A nanobody against a DUF7668 domain-containing protein

The target, a DUF7668 domain-containing protein from Myxococcota or one domain of it: MDVKLMGQVRRLIEDLAAGRYAAIAADGRAGRLTEAELRTAVEQYGRTLVPMPSDGERLVAIHEQTSQPDAVTLDVPLWTREEGRSDLTLSVTAIKQGEAYTVEVDDLHVL

The starting binder, a nanobody: QVQLQESGGGSVQPGGSLTLSCAASGYTFSRYSMGWFRQAPGKENEGVAAISYNGRYTTYADSVKGRFTISRDNAKDTVYLRMNSLKPEDTAIYYCASMLFMLGFRGNPDYWGQGTQVTVSS

Predicted structure:
């Protein structure tokens, strides 16, 4: 995993865990979702999100998008205080532009 | 006004197949995950299958895995449930439902269809 990409993913998770939905929406990381929709998804799951542990990066799944070669989709398992590794998965779209990445939430789902 | 209209139900013998359709209108279908739920006489409503808004993720109840396939066509605002190898215990009223996030089968969907009856054998 690219270190810069993982850093952006970790920052997004930290903001979700801290309830900073407004910041996520304001800087374009909410993707297709509004601040209220992000808040509702996390609240409906009903557990306390925590940051990804240091060894959690190995569980991130990367899928290339065939229609956009500089974009990838990440399936990011989330952790909660109550469960440790939860069944809640964050879907992220990441786009590389030069040396930087932009990331945005695509979906929250349970398998 | 939001409408979800199921069709394709009916009676089949055990081992038979049916495909249910659910046509959506009155909202932006492509923003929502969709699910199929069923209720047999005397039983609680249970989730059967769900599909994410873009079709990338699906989930199934253990009792239907390998036999049922959910799919969607966002150009037609329609979700489908293809049911193969039907069993008497699949007899139920089947409902489609719309929810913003696919959080398993927990929570309350935002919109519900009217239901279509599926009857297997007898």
């Amino acid at each position: 995993m690219d270190v810069k990409l993982m850093g952006q993913v970790r920052r997004l998770i930290e903001d979700l865990a801290a309830g900073r939905y407004a910041a996520i929406a304001a800087d374009g990381r909410a993707g297709r979702l509004t601040e209220a929709e992000l808040r509702t998804a996390v609240e409906q799951y009903g557990r306390t999100l925590v940051p990804m542990p240091s060894d959690g990066e190995r569980l991130v799944a990367i899928h290339e998008q065939t229609s956009q070669p500089d974009a990838v989709t990440l399936d990011v398992p989330l952790w909660t205080r109550e469960e440790g590794r939860s069944d809640l998965t964050l879907s992220v779209t990441a786009i590389k532009q030069g040396e930087a990445y932009t990331v945005e939430v695509d979906d929250l789902h349970v398998l | 006004q939001v409408q979800l209209q199921e069709s394709g139900g009916g009676s089949v013998q055990p081992g038979g197949s049916l495909t249910l359709s659910c046509a959506a209108s009155g909202y932006t279908f492509s923003r929502y995950s969709m699910g199929w739920f069923r209720q047999a006489p005397g039983k609680e409503n249970e989730g059967v299958a769900a599909i994410s808004y873009n079709g990338r993720y699906t989930t199934y109840a253990d009792s239907v895995k390998g036999r049922f396939t959910i799919s969607r066509d966002n150009a037609k605002d329609t979700v489908y449930l293809r049911m193969n190898s039907l069993k008497p215990e699949d007899t139920a009223i089947y409902y489609c439902a719309s929810m913003l996030f696919m959080l398993g089968f927990r929570g309350n969907p935002d919109y519900w269809g009217q239901g279509t009856q599926v009857t297997v054998s007898s």

The site on the target includes a loop bearing Arg32 and Leu33, helical residues Glu37 and Ala41, strands bearing Asp75, Ser91, Asp106, Asp107 and His109, and a nonpolar tail of Val110 and Leu111. The binder meets it with all three of its recognition loops, CDR1 to CDR3. Numbering is sequential along each chain and follows no antibody scheme.

All structures and binding outcomes here are computed predictions, not measurements. Each design is made from, and compared with, the best so far, called the reference, which is initially the starting binder.

The first design, p.Arg31Ile + p.Tyr53Ile, is predicted to associate with the target far less readily than the reference. In the reference, Arg31 of CDR1 forms a salt bridge with target Glu37, and Tyr53 of CDR2 hydrogen-bonds to target Asp106. Isoleucine can supply neither interaction, which may explain the loss, although the variant cannot be placed reliably on the target.

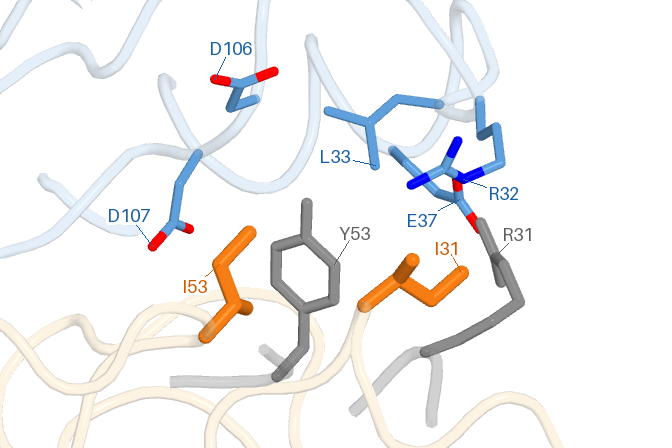
Binder p.Arg31Ile + p.Tyr53Ile, with old side chains in gray, new ones in orange, and target residues including Arg32, Glu37 and Asp106 in blue. Here and below, any dashes link polar atoms that lie close in one sampled model; the text counts only contacts that most of the models share.

Predicted binding with p.Tyr57Pro + p.Leu103Tyr worsens. In CDR3, Tyr103 reaches target Ala41, Gln44, Tyr45 and Leu108 and adds hydrogen bonds, where leucine simply rests against target Gln44 and Val110. In CDR2, however, proline gives up the hydrogen bonds from Tyr57 to target Asp75 and Ser91. The new contacts apparently fail to repay that loss, or the constraint proline puts on the backbone.

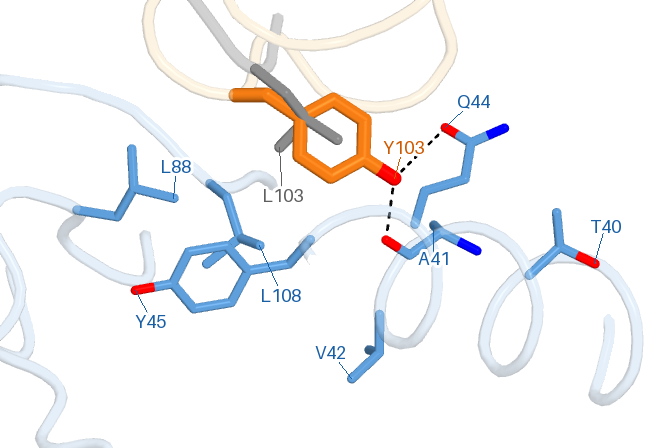
Binder p.Leu103Tyr beside target Ala41, Gln44, Tyr45 and Leu108.

The p.Tyr53Asp + p.Asn54Lys variant shows much poorer modelled binding. No dependable complex emerges, so only the reference offers clues. There, binder Tyr53 lies against target Arg32, Asp106 and Asp107, while its neighbor Asn54 merely grazes the same Asp106. An aspartate at 53 removes the ring and could be repelled by the acidic pair.

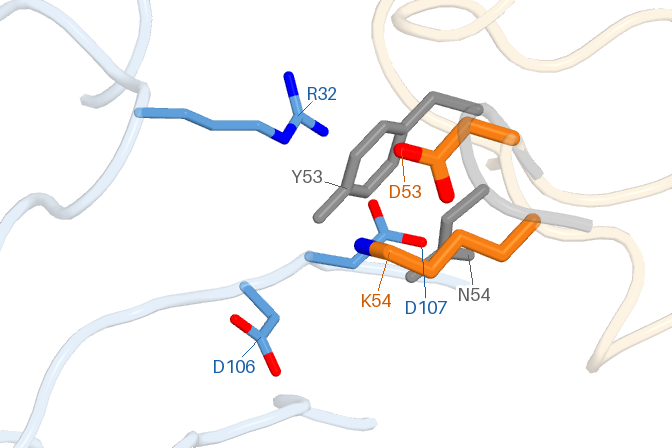
Binder p.Tyr53Asp + p.Asn54Lys with target Arg32, Asp106 and Asp107.

Against this target, p.Tyr53Glu + p.Arg56Tyr is a large predicted regression from the reference. Another acid replaces binder Tyr53, and CDR2 also loses the charge through which Arg56 pairs with target Asp75. Both replacements make the loop more negative opposite an acidic surface, a plausible penalty, though the variant's bound geometry is uncertain.

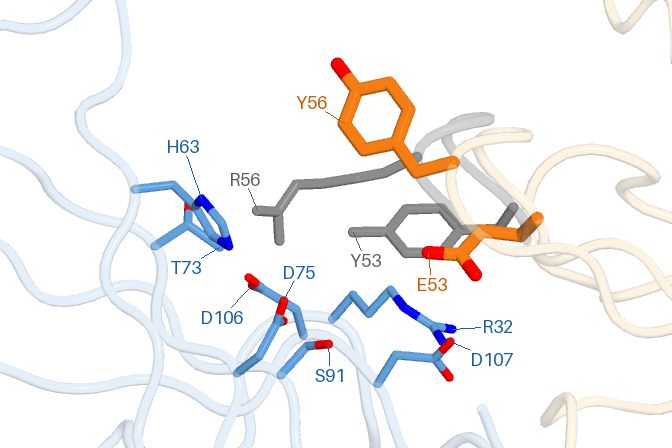
Binder p.Tyr53Glu + p.Arg56Tyr with target Arg32, His63, Asp75 and Asp106.

For p.Tyr53Arg + p.Tyr57Gln, binding is expected to deteriorate sharply. The binder loses the rings that lie against target Arg32 and His109, respectively, and its position becomes unclear. Adding positive charge near the target's aspartates is not enough in this pairing, which suggests that side-chain shape matters too.

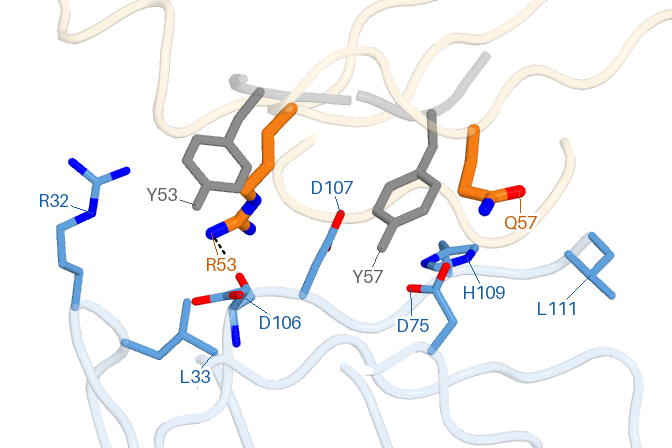
Binder p.Tyr53Arg + p.Tyr57Gln with target Arg32, Asp75, Asp106 and His109.

The p.Tyr57His + p.Gly104Thr design is computed to associate much less readily than the reference. Binder His57 touches target Thr73, Ser91 and Asp106 but does not reproduce tyrosine's hydrogen bonds to target Asp75 and Ser91, perhaps because it is shorter. In CDR3, Thr104 finds no lasting partner, whereas glycine brushes target Val110. The branched residue may also restrict the loop.

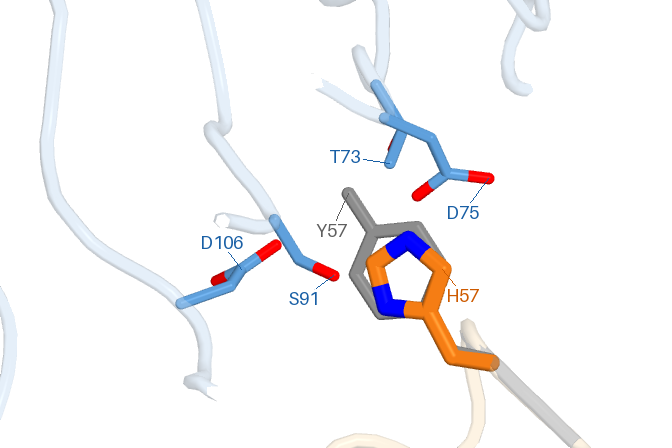
Binder p.Tyr57His near target Thr73, Asp75, Ser91 and Asp106, with the old binder superimposed on the new pose.

Modelled binding with p.Tyr53Ser + p.Met102Leu worsens greatly. Serine keeps a hydroxyl but lacks the reach and surface that binder Tyr53 presents to target Arg32 and Asp106. Leucine adds a branch in CDR3, where Met102 lies against target His109 and pairs its backbone with target Val110. The new complex is too uncertain to show which replacement costs more.

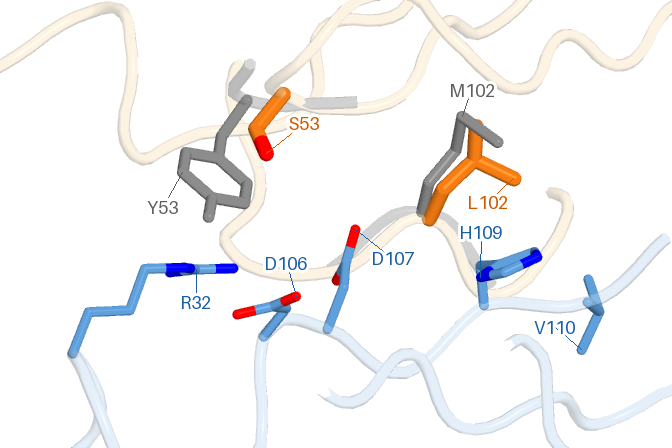
Binder p.Tyr53Ser + p.Met102Leu with target Arg32, Asp106, His109 and Val110.

The p.Leu103Val + p.Gly104Asp variant shows far poorer predicted binding. Binder Val103 meets target Leu108 in place of Gln44 and Val110, and binder Asp104 now leans on that valine. The backbone hydrogen bond between binder Met102 and target Val110 disappears, suggesting that these side chains disturb the way CDR3 aligns with the target's tail.

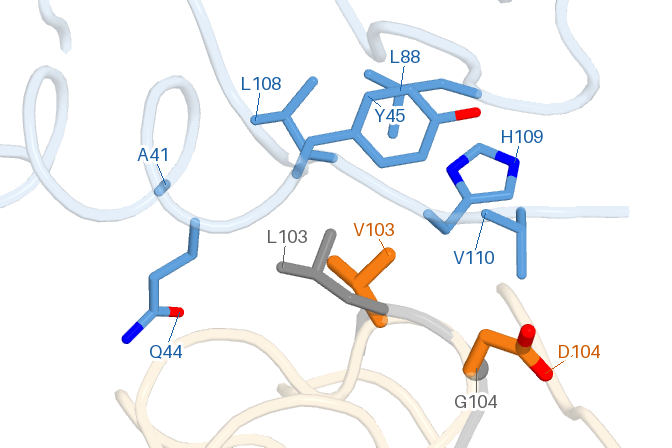
Binder p.Leu103Val + p.Gly104Asp beside target Gln44, Leu108 and Val110.

The p.Ser52Val + p.Phe101Glu design is a computed regression from the reference. In CDR3, Phe101 originally covers target Leu33, Glu37 and Ala41. Glutamate gains a salt bridge to target Arg32, but sits near the like charge of target Asp107 and against nonpolar side chains, which may cancel the benefit. In CDR2, Val52 reaches target His109, while Tyr57 loses its hydrogen bond to target Ser91.

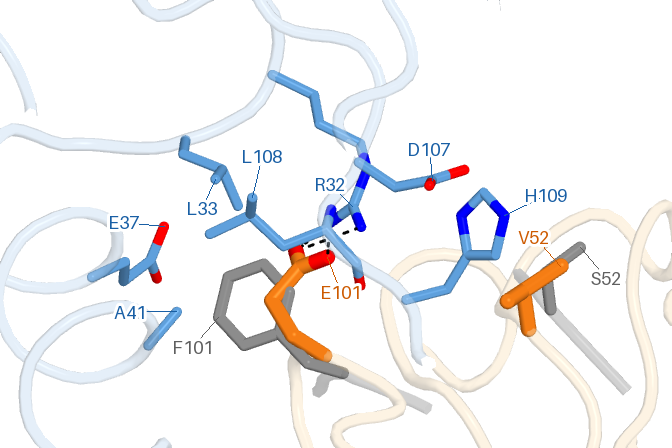
Binder p.Ser52Val + p.Phe101Glu with target Arg32, Leu33, Asp107 and His109.

For p.Arg56Tyr + p.Phe101Leu, binding is predicted to deteriorate. Binder Tyr56 makes no persistent contact, giving up arginine's salt bridge to target Asp75 and hydrogen bond to target His63. Binder Leu101 still covers target Leu33 and Ala41, as phenylalanine does, so the missing arginine seems the likelier cause.

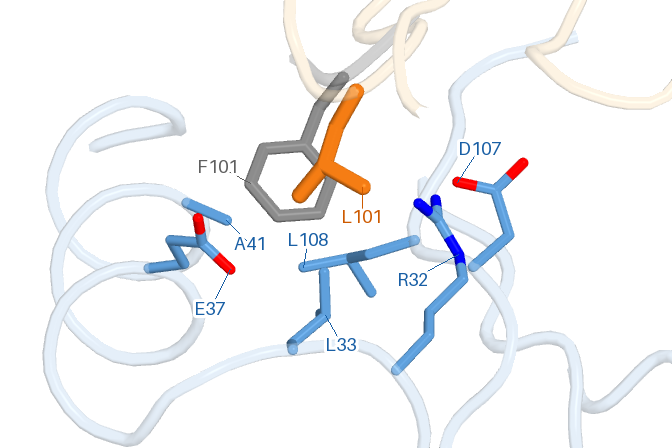
Binder p.Phe101Leu beside target Leu33, Glu37, Ala41 and Asp107.

The p.Tyr53His + p.Met102Ile design is predicted to associate more readily than the reference. Binder His53 keeps a flat ring against target Arg32 and hydrogen-bonds to it, where tyrosine bonds to target Asp106. That aspartate now forms a salt bridge with binder Arg56, possibly because the smaller ring leaves room. Binder Ile102 retains the backbone bond to target Val110 and shifts its packing from target His109 to Leu111, which binder Tyr57 and Thr59 also reach. This gathering around a nonpolar side chain may contribute, but neither replacement can be credited alone. Both are carried forward in the new reference.

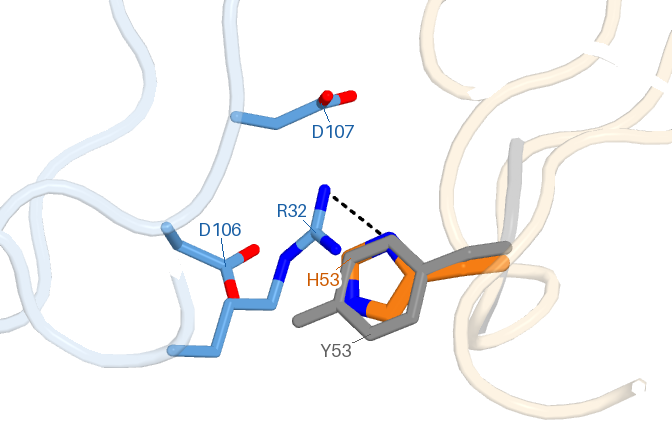
Binder p.Tyr53His with target Arg32, Asp106 and Asp107.

Computed binding with p.Asn54Thr + p.Thr59Ile worsens sharply. In CDR2, Thr54 loses only a glancing contact with target Asp106, and Ile59 rests on target Leu111 just as threonine does. Binder His53 even gains contact with target Asp107. These small differences do not explain so large a decline.

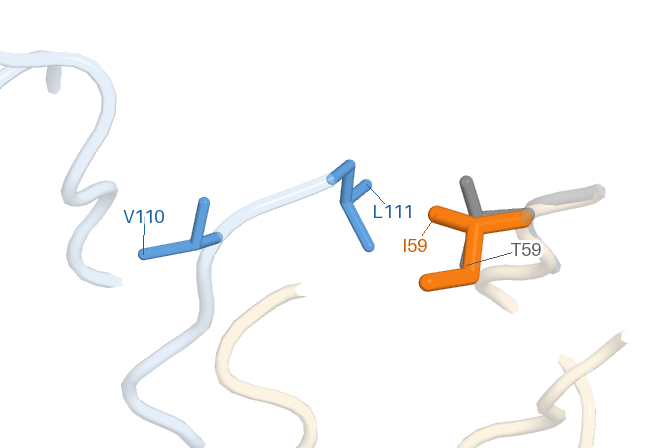
Binder p.Thr59Ile beside target Val110 and Leu111.

The p.Arg56Asn + p.Tyr57Leu variant shows poorer predicted binding. Binder Asn56 lets go of target Thr73 and Asp106. Binder Leu57 preserves packing against target His109 and Leu111, but its side chain cannot hydrogen-bond to target Asp75 or Ser91. Nonpolar contact alone appears to serve this polar stretch less well.

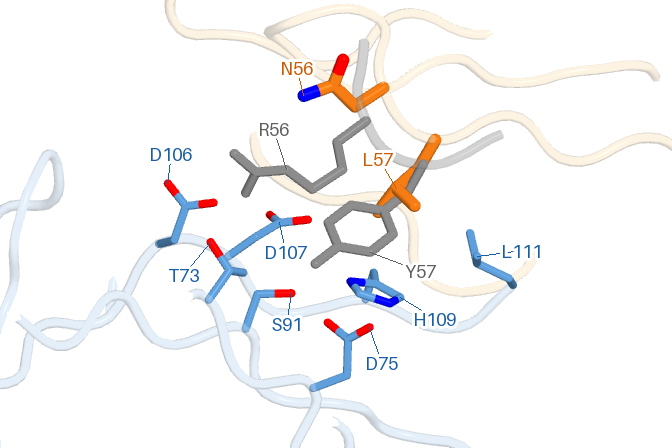
Binder p.Arg56Asn + p.Tyr57Leu with target Asp75, Ser91, Asp106 and Leu111.

Against the target, p.Phe101Leu + p.Arg106Ser is a predicted improvement on the reference. Binder Leu101 only skims target Leu33, Ala41 and Leu108, which phenylalanine contacts more fully, and binder Ser106 gives up a salt bridge to target Asp87. Binder Leu103 gains packing against target His109, but the contacts offer no clear reason for the improvement. Both replacements enter the reference. Since leucine at 101 is acceptable here, the earlier decline with p.Arg56Tyr + p.Phe101Leu more plausibly stems from position 56, although the backgrounds differ.

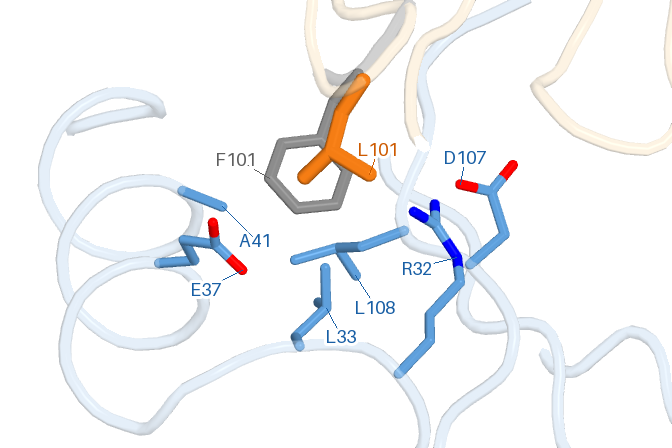
Binder p.Phe101Leu among target Arg32, Leu33, Ala41 and Leu108.

For p.Arg31Thr + p.Ile102Val, binding is expected to deteriorate greatly. Both binder residues keep their backbone hydrogen bonds, but Thr31 loses the salt bridge to target Glu37 and the shorter Val102 no longer reaches target Leu111. Binder Thr59 also leaves that leucine, and a backbone bond that the reference now has between binder Gly104 and target Val110 is lost. Either the missing charge or the looser hold on the tail could be responsible.

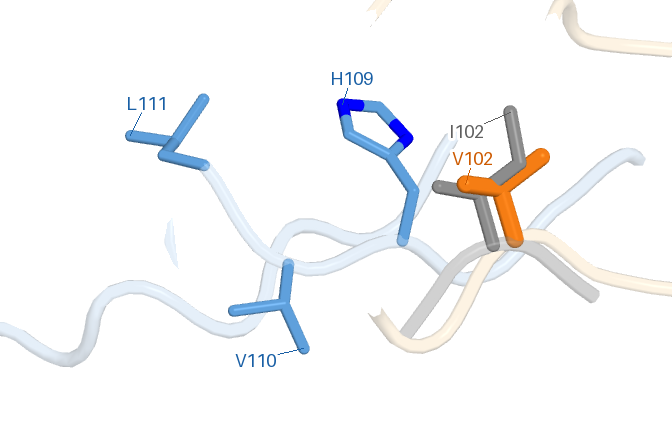
Binder p.Ile102Val beside target His109, Val110 and Leu111.

The p.Tyr57Trp + p.Ile102Val design is modelled as associating far less readily than the reference. Binder Trp57 keeps much of tyrosine's packing and a hydrogen bond to target Ser91, but not the one to target Asp75. Binder positions 102 and 59 again lose contact with target Leu111. The recurrence hints that isoleucine's extra carbon matters, though valine is never tested alone.

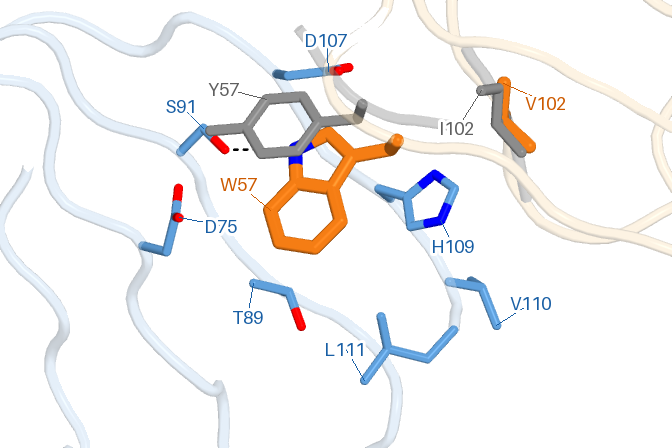
Binder p.Tyr57Trp + p.Ile102Val with target Asp75, Ser91, His109 and Leu111.

Predicted binding with p.His53Tyr + p.Ile102Met worsens. This pair restores the starting residues, and binder Tyr53 again hydrogen-bonds to target Asp106 instead of Arg32. Target Leu111 loses its contacts with binder positions 102 and 57, and binder Gly104 loses its backbone bond to target Val110. The reversal supports the histidine and isoleucine pair in a second background without separating their effects.

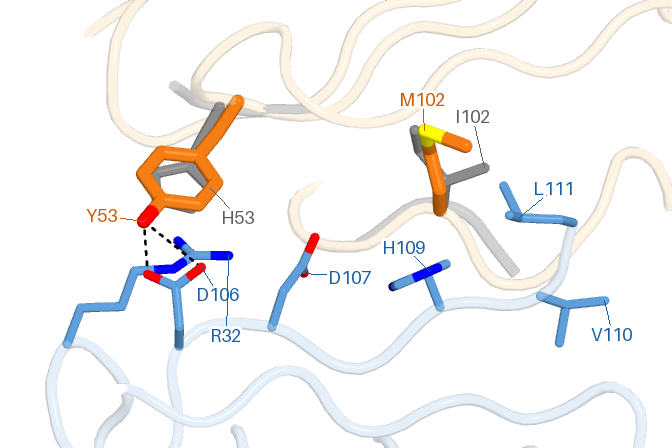
Binder p.His53Tyr + p.Ile102Met with target Arg32, Asp106, Val110 and Leu111.

The p.Tyr57Val + p.Leu100Tyr variant shows much poorer computed binding, and no trustworthy arrangement of the complex is found. Valine cannot make the hydrogen bonds from binder Tyr57 to target Asp75 and Ser91. In CDR3, a tyrosine may also be too bulky for the place where Leu100 meets target Leu33 and Glu37.

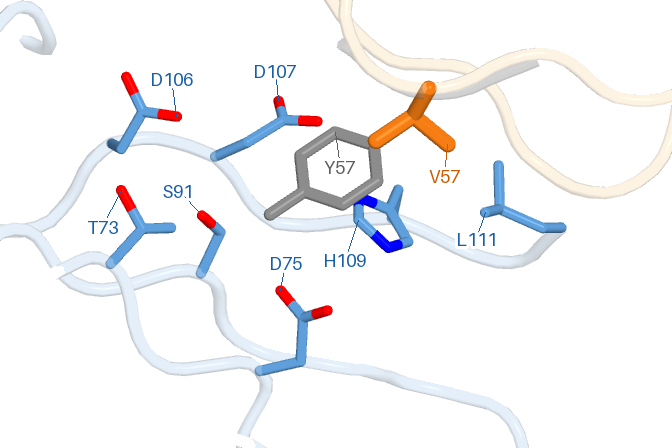
Binder p.Tyr57Val near target Asp75, Ser91, His109 and Leu111, with the variant superimposed on the earlier design's pose.

The best design overall carries p.Tyr53His + p.Phe101Leu + p.Met102Ile + p.Arg106Ser and is predicted to bind better than the starting nanobody, with a confidently modelled interface. Its sequence: QVQLQESGGGSVQPGGSLTLSCAASGYTFSRYSMGWFRQAPGKENEGVAAISHNGRYTTYADSVKGRFTISRDNAKDTVYLRMNSLKPEDTAIYYCASMLLILGFSGNPDYWGQGTQVTVSS

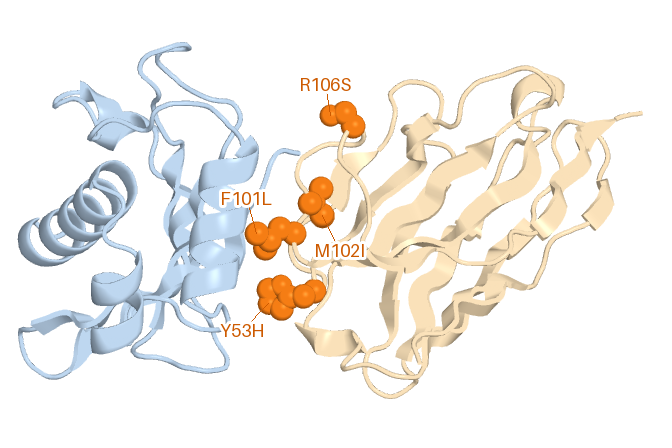
The whole final complex, with the target in pale blue, the binder in pale orange and side chains that differ from the start as orange spheres.

The predictions favor a binder that meets the target's acidic residues with positive charges and well-placed hydrogen bonds. Binder Arg31 pairs with target Glu37, binder Arg56 with target Asp106, and binder Tyr57 bonds to both Asp75 and Ser91 of the target. Every design replacing one of these fares worse, though always alongside a second replacement. At binder position 53, a flat ring against target Arg32 is preferred, with histidine ahead of tyrosine when isoleucine occupies position 102.

At the target's tail, the predictions favor close packing and backbone pairing. Binder Ile102, Tyr57 and Thr59 surround target Leu111, binder Leu103 covers target His109, and the backbones of binder Ile102 and Gly104 bond to target Val110. Elsewhere in CDR3, Leu100 rests on target Leu33, while the ring at 101 and the charge at 106 can be given up together. The binder changes that the predictions discourage are an acid at 53, 101 or 104, loss of the ring at 53, valine at 102, a side chain in place of Gly104, and the pairing of Thr54 with Ile59. Added contacts alone are a poor guide to predicted binding when they come at the expense of these interactions.